# Tuning a minibinder against Azoarcus LolB

The target was the outer-membrane lipoprotein LolB from Azoarcus sp.: CATPTPRAERAVLREVSAQFFLGGRMSASDGNQGASGRIEWQHDTAGDEVTVYSPLGQIAARLISSPTGAELLTSDGQRYQAENAEALMPRVFGFGVPVSRLAHWVQAAPPPGAEVRELDAAGRPALVIDQGWRVDYLEYPDTRARTLPTRVEVSRGDARIRLIIDQWELLQ

The starting design, a 64-residue helical minibinder, was: MLTKEEKKLLKIFNETVEEKKGFVGEEGIEALKKSNSESIFFKMFKEFLEEREEFIKKLEEKNQ

Modelled complex:
Amino acid sequence: CATPTPRAERAVLREVSAQFFLGGRMSASDGNQGASGRIEWQHDTAGDEVTVYSPLGQIAARLISSPTGAELLTSDGQRYQAENAEALMPRVFGFGVPVSRLAHWVQAAPPPGAEVRELDAAGRPALVIDQGWRVDYLEYPDTRARTLPTRVEVSRGDARIRLIIDQWELLQ
Amino acid sequence: MLTKEEKKLLKIFNETVEEKKGFVGEEGIEALKKSNSESIFFKMFKEFLEEREEFIKKLEEKNQ
Repeated sequence: CATPTPRAERAVLREVSAQFFLGGRMSASDGNQGASGRIEWQHDTAGDEVTVYSPLGQIAARLISSPTGAELLTSDGQRYQAENAEALMPRVFGFGVPVSRLAHWVQAAPPPGAEVRELDAAGRPALVIDQGWRVDYLEYPDTRARTLPTRVEVSRGDARIRLIIDQWELLQ
Repeated sequence: MLTKEEKKLLKIFNETVEEKKGFVGEEGIEALKKSNSESIFFKMFKEFLEEREEFIKKLEEKNQ
């Protein structure tokens, strides 16, 4: 019998997609209070479009970013503009979120400089530390080494976001 | 008797609240109810909780 390679010593090579769509439930906490809703996130090299829905399916906000700026439109008709999506995150969550890093984290494809601290038995990231953030990969859909995660928690200090992802589309 | 639509809506309200209690505890939900947060996500969910309370009240009145 072949001697198996220990899981913790070798990460499976994971490709990062420049384009994706994800949909799922999102929970957020600032350490004191918490909230839940749904999101749909379209990501590509030109920018991001994020739609936030109430748990009842009503649009609460839409964020659109591009290389020249970002804007956030709320269901009550308010418009907020900023130089990038990251500058709008405090308006959305009450705390900052590194959107460009999050695009890598949700795919379990940590960007350069990130520390993959733990791997699961299939060689997939289980715990990543990146720029002071902790990324926990709580669930993948099966044991295949290249599948995308379905439950991810991202935290720094008191700030926490949990994504339960039920829709993944990788675009070419 | 609850309609099919009322049963579906009640399920969404109750399951969402239970999931949130598992994430932040009852205290986190109560803190949000008292909050004047300007963040869109927390404000949206506070409105959701208010809608749930009103919905349940209407169901209790209907069952009278």

The site on LolB spanned a β-sheet face (R25 to S29, G34 to G37, R160 to R162), loops around Q33 and P55, and a helical stretch at R91 to F93. All structures and changes in binding described here were predicted, not measured. Each mutant was built on the template, meaning the best design so far.

## 1. G28→F + L32→A

In the binder's second helix, G28 grazed target N32, Q33 and G34, while L32 rested against Q33. The mutant was predicted to bind as before. F28 settled onto target Q33 and G34 as A32 lost most of its contact, so the replacements may have offset each other. The template stayed.

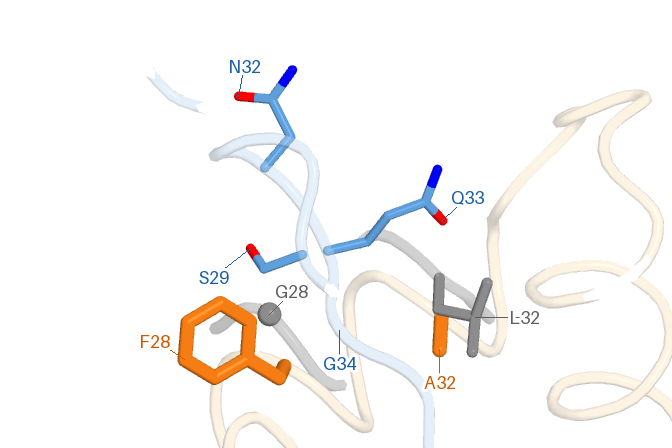
G28→F + L32→A near target Q33 and G34, with old side chains gray, new ones orange and target residues blue. In every panel, a dashed line is a polar contact in that particular model; a bond that most other predictions lack is treated as absent in the text.

## 2. L32→T + F42→Y + F48→V

Binder L32 touched target Q33, F42 lay across target A28 to D30 and Q33 to A35, and F48 covered target P55 and L56. In the prediction, this mutant underperformed the template. T32 and Y42 gained hydrogen bonds to the target backbone, but V48 no longer reached L56. The new bonds may not have repaid the lost hydrophobic cover.

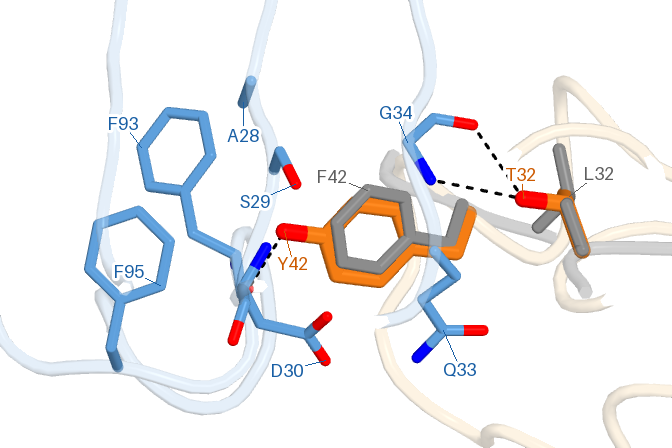
F42→Y and L32→T near target D30, Q33, G34 and F93.

## 3. E27→K + G28→S + F41→L

Binder E27 and G28 skimmed the target's N32 loop, while F41 sat in a pocket including target M26, A35, V52 and F93. The replacements left the modelled binder no more or less sticky and were dropped. K27 had no lasting contact, and S28 met target Q33. L41 touched fewer residues but kept target M26, F93 and the backbone hydrogen bond to V92, suggesting that the pocket did not require a ring.

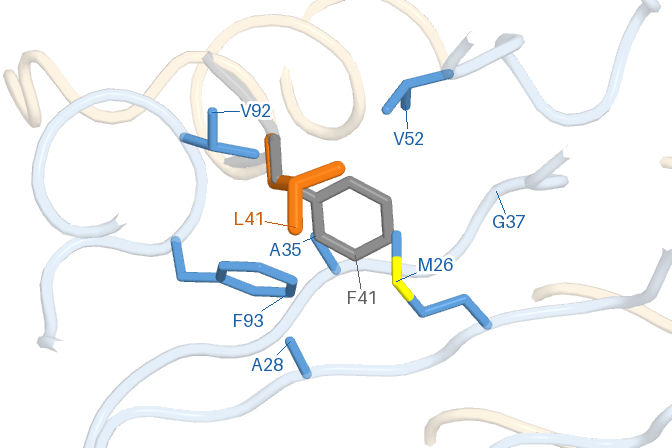
F41→L among target M26, V52, V92 and F93.

## 4. I40→K + M44→L + F45→L

In the binder's third helix, I40 nestled against target A61, L72, T74 and R91. M44 met target S54 and A60, and F45 met target A35, S36 and P55. The predicted interaction suffered badly. No reliable pose emerged, so the new contacts were unknown. Putting a charge in I40's largely nonpolar niche was a plausible cause, though not an isolated one.

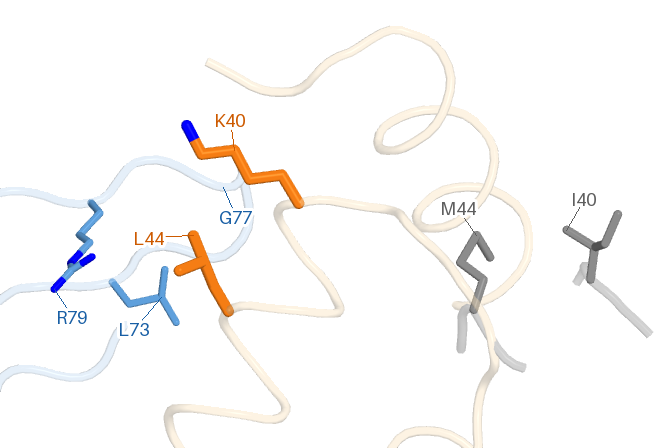
M44→L and I40→K, with the old binder laid onto the new pose, near target L73, G77 and R79.

## 5. V24→A

V24, in the binder's first helix, leaned on target G34. The computed binding outlook was neutral, and the template stayed. A24 only brushed G34, while binder G28 gained a backbone hydrogen bond to it. The valine's contact was probably minor or easily replaced.

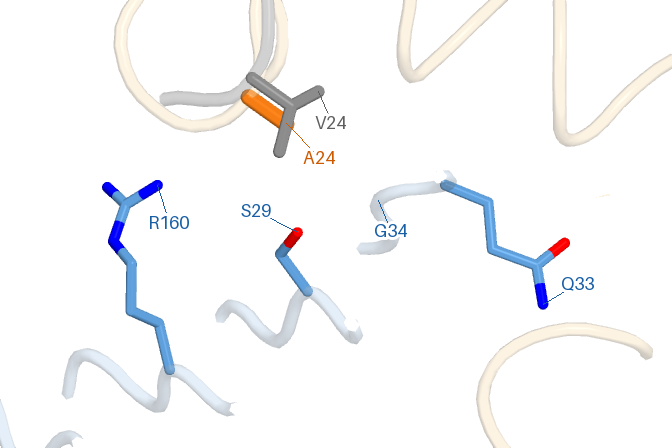
V24→A near target S29, Q33, G34 and R160.

## 6. M44→I + F45→M

Binder M44 lay against target S54 and A60, and F45 bridged target A35, S36 and P55. This interface was predicted to bind worse. I44 kept both partners, whereas M45 kept only A35, and binder F13 slipped off target L56. Losing the broad ring at 45 seemed the likelier cause.

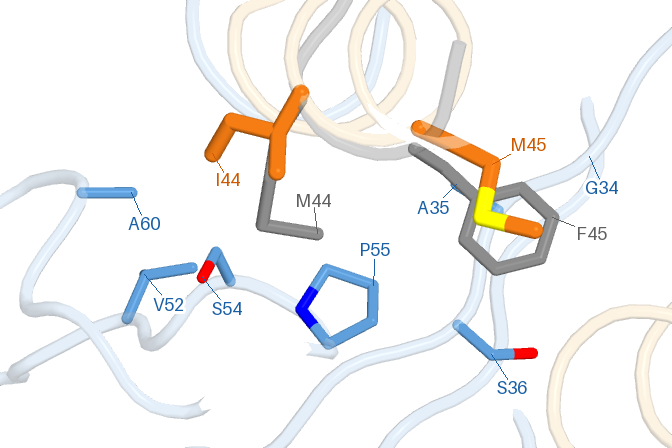
M44→I + F45→M near target A35, S36, S54, P55 and A60.

## 7. G28→S + A31→Q

Binder G28 made only glancing contact, while A31 sat against target N32 and Q33. The mutant was expected to bind as readily as the template and was not kept. S28 picked up target Q33, but Q31 merely grazed N32, apparently an even trade at this polar loop.

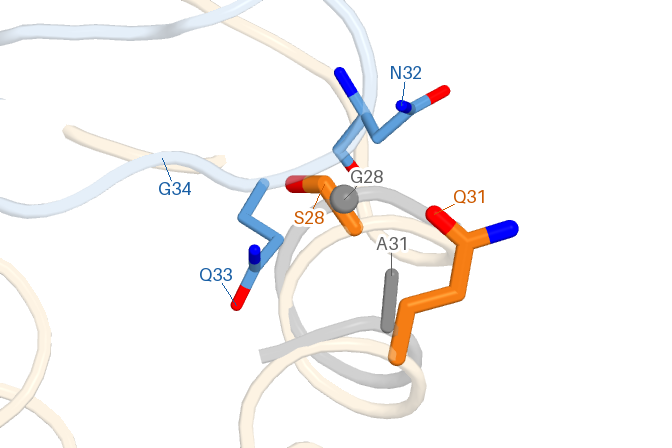
G28→S + A31→Q beside target N32, Q33 and G34.

## 8. E19→T + F48→I

Binder E19 formed a salt bridge with target R25, and F48 covered target P55 and L56. Predicted binding fell short of the template's. T19 made no lasting contact, while I48 kept both partners and added target S54. The lost charge pair offered the simplest explanation, although isoleucine may also have fitted less well than phenylalanine.

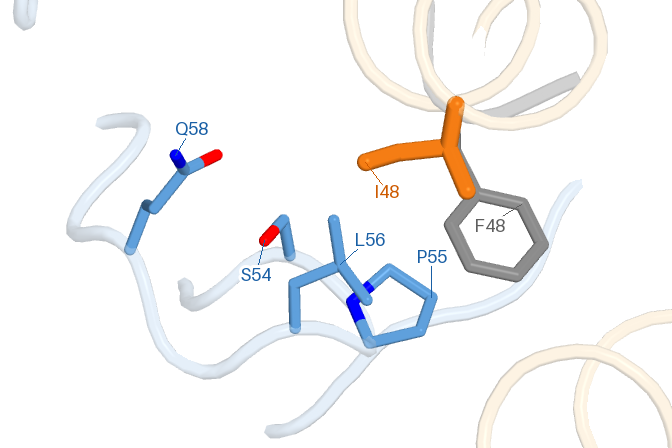
F48→I near target S54, P55, L56 and Q58.

## 9. G28→H

With no side chain, binder G28 scarcely reached target N32, Q33 and G34. Histidine made the modelled binder slightly stickier, and this mutant became the template. H28 rested against target N32 and Q33, so a little extra contact with the polar loop may account for the small gain.

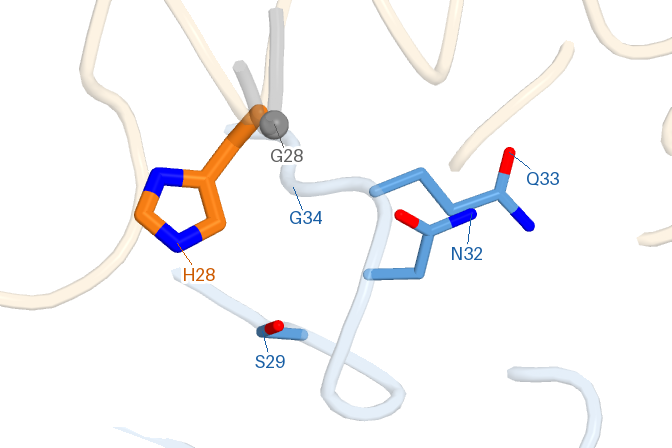
G28→H beside target N32, Q33 and G34.

## 10. K20→Q + F41→L

In this template, binder K20 had no stable target contact, and F41 occupied the pocket at target M26 and F93. The predicted interaction benefited, and both replacements were carried forward. Q20 hydrogen-bonded to target S27 and S36 and to the backbone of A28 and A35, while L41 stayed in the pocket. An amide can both donate and accept hydrogen bonds, which suits exposed strands. Since F41→L had also appeared in the neutral mutant 3, Q20 was the likelier contributor, though neither was tried alone.

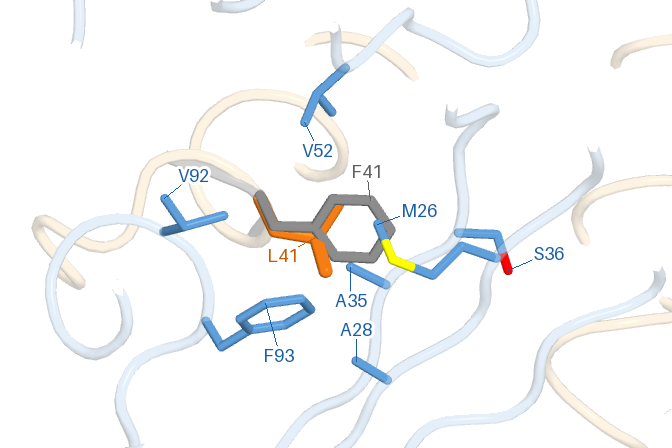
F41→L among target M26, A35, V92 and F93.

## 11. S39→W + I40→K + L41→W

Binder S39 hydrogen-bonded to the backbone of target V92, I40 filled the niche at target A61 and L72, and L41 touched target M26, A35 and F93. The computed binding outlook was strongly negative. Both tryptophans found broad contact, and K40 traded A61 and L72 for a salt bridge with target D76 and a hydrogen bond to Y80. As in mutant 4, lysine at 40 was a suspect, but crowding by the tryptophans could also have hurt.

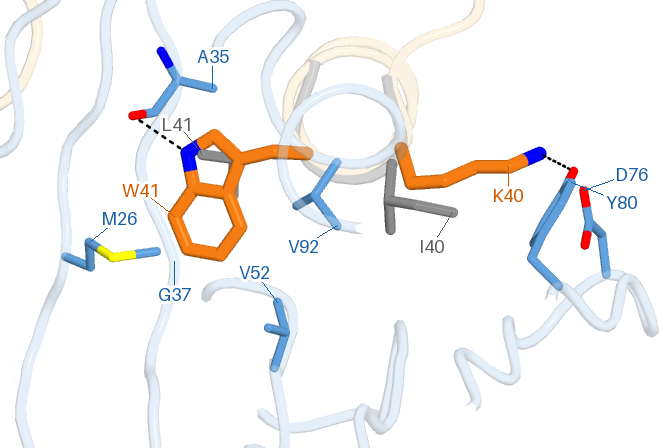
L41→W and I40→K near target M26, V52, D76 and Y80.

## 12. H28→L + I40→Y + F45→R

Binder H28 touched target G31 to Q33, I40 sat in its niche, and F45 spanned target A35, S36 and P55. The interface was predicted to bind far worse. There was no trustworthy pose from which to read contacts. A bulky tyrosine and a charged arginine may both have been poor fits for these mostly nonpolar spots.

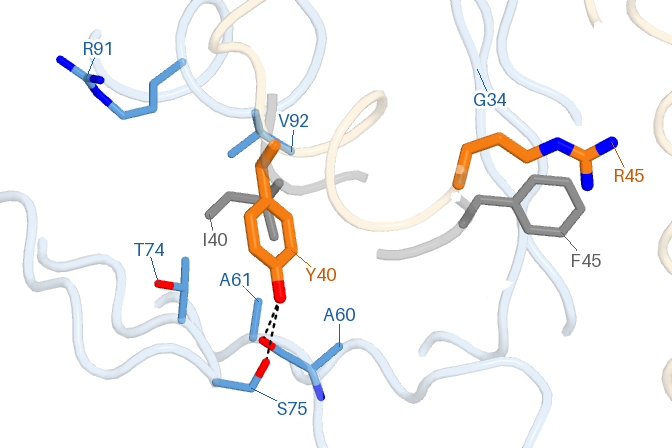
I40→Y and F45→R near target A60, A61, T74 and R91.

## 13. H28→N

Binder H28 lay along target G31, N32 and Q33 and hydrogen-bonded to the G31 backbone. With asparagine, the binder was predicted to bind as before, so histidine stayed. N28 kept target N32 and Q33 but lost G31, suggesting that this bond mattered little.

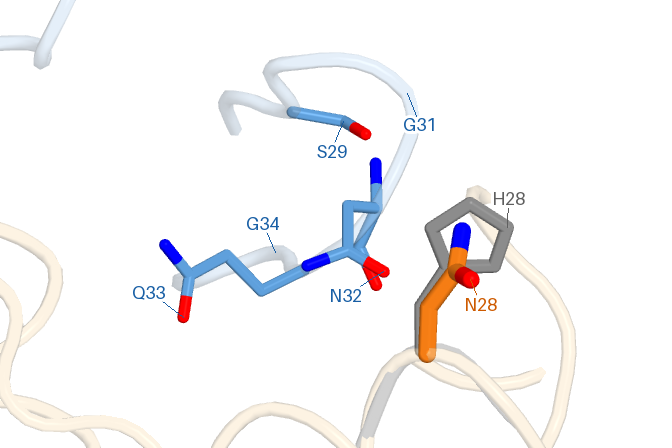
H28→N beside target G31, N32 and Q33.

## 14. H28→S + E38→D + K58→E

Binder H28 contacted the target's G31 to Q33 loop, E38 grazed target R91, and K58 had no steady partner. The mutant was predicted to outbind the template and replaced it. S28 and D38 made only faint contact and E58 had no lasting one, so the contacts did not explain the gain. Added negative charge might have suited this arginine-bearing site, but no single replacement could be credited.

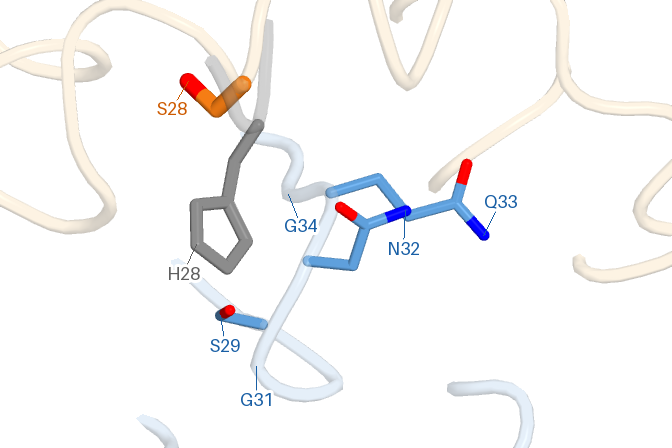
H28→S beside target G31, N32 and Q33.

## 15. E27→K + E47→K

Neither E27 nor E47 of the binder had a regular target contact. Reversing both charges left predicted stickiness about the same, and the template stayed. Neither lysine engaged the target, probably because both faced solvent. This argued against a simple net-charge explanation for mutant 14.

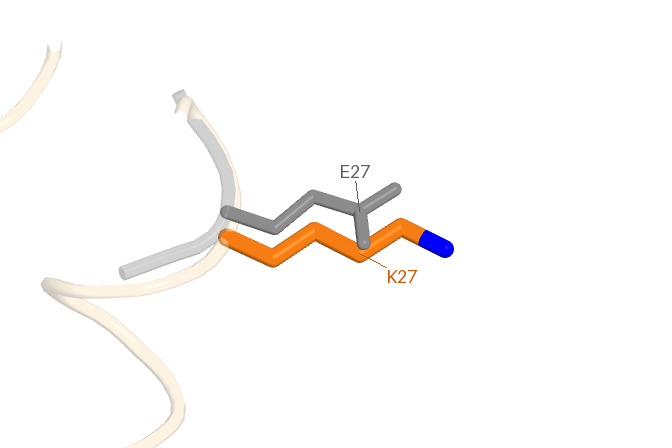
E27→K, with no target residue close enough to draw.

## 16. E27→K

Binder E27, in the second helix, had no lasting hold on the target. The predicted interaction was essentially unaffected, and the replacement was not kept. K27 also stayed clear, consistent with a tolerant surface position. As in mutant 15, binder I40 lost contact with target A61 and L72 at no evident cost, so those contacts alone could not explain the earlier large drops.

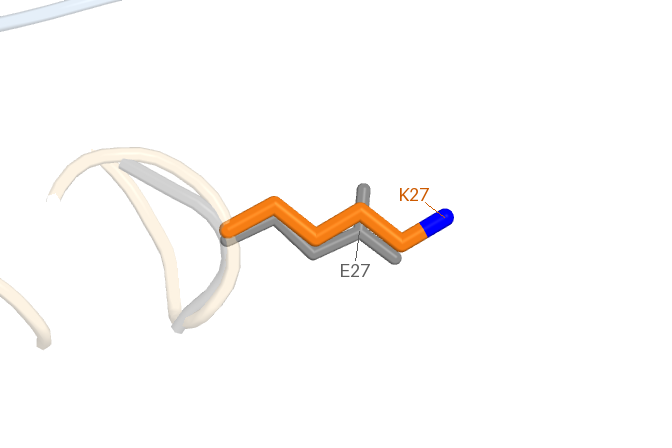
E27→K, with no target residue within drawing range.

## What this target wants

The best design was mutant 14, predicted to bind far better than the start and carrying K20→Q + G28→S + E38→D + F41→L + K58→E: MLTKEEKKLLKIFNETVEEQKGFVGEESIEALKKSNSDSILFKMFKEFLEEREEFIKELEEKNQ

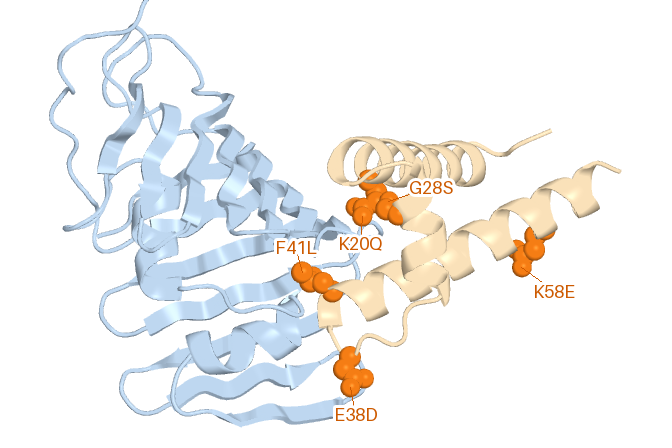
The final complex, with the target pale blue, the binder pale orange and side chains that differ from the start as orange spheres.

The predictions favored a hydrophobic face on the binder's third helix. I40 and L41 filled neighboring pockets and made backbone hydrogen bonds to target R91 and V92. F42 lay across the target strands, while M44, F45 and F48 gathered around the target's S54 to L56 loop. Either leucine or phenylalanine served at binder position 41.

On the first helix, the favored design paired an acidic E19 with target R25 and R162, and the neutral amide of Q20 with target G34 and S36. Binder F23, never replaced, covered the adjoining sheet. Binder positions 24, 27, 28 and 47 appeared tolerant.

The predictions disfavored mutants with lysine or tyrosine at binder position 40, without phenylalanine at 45 or 48, or without the E19 salt bridge. Each of those warnings came from combined replacements, so the blame on any one position remained an inference.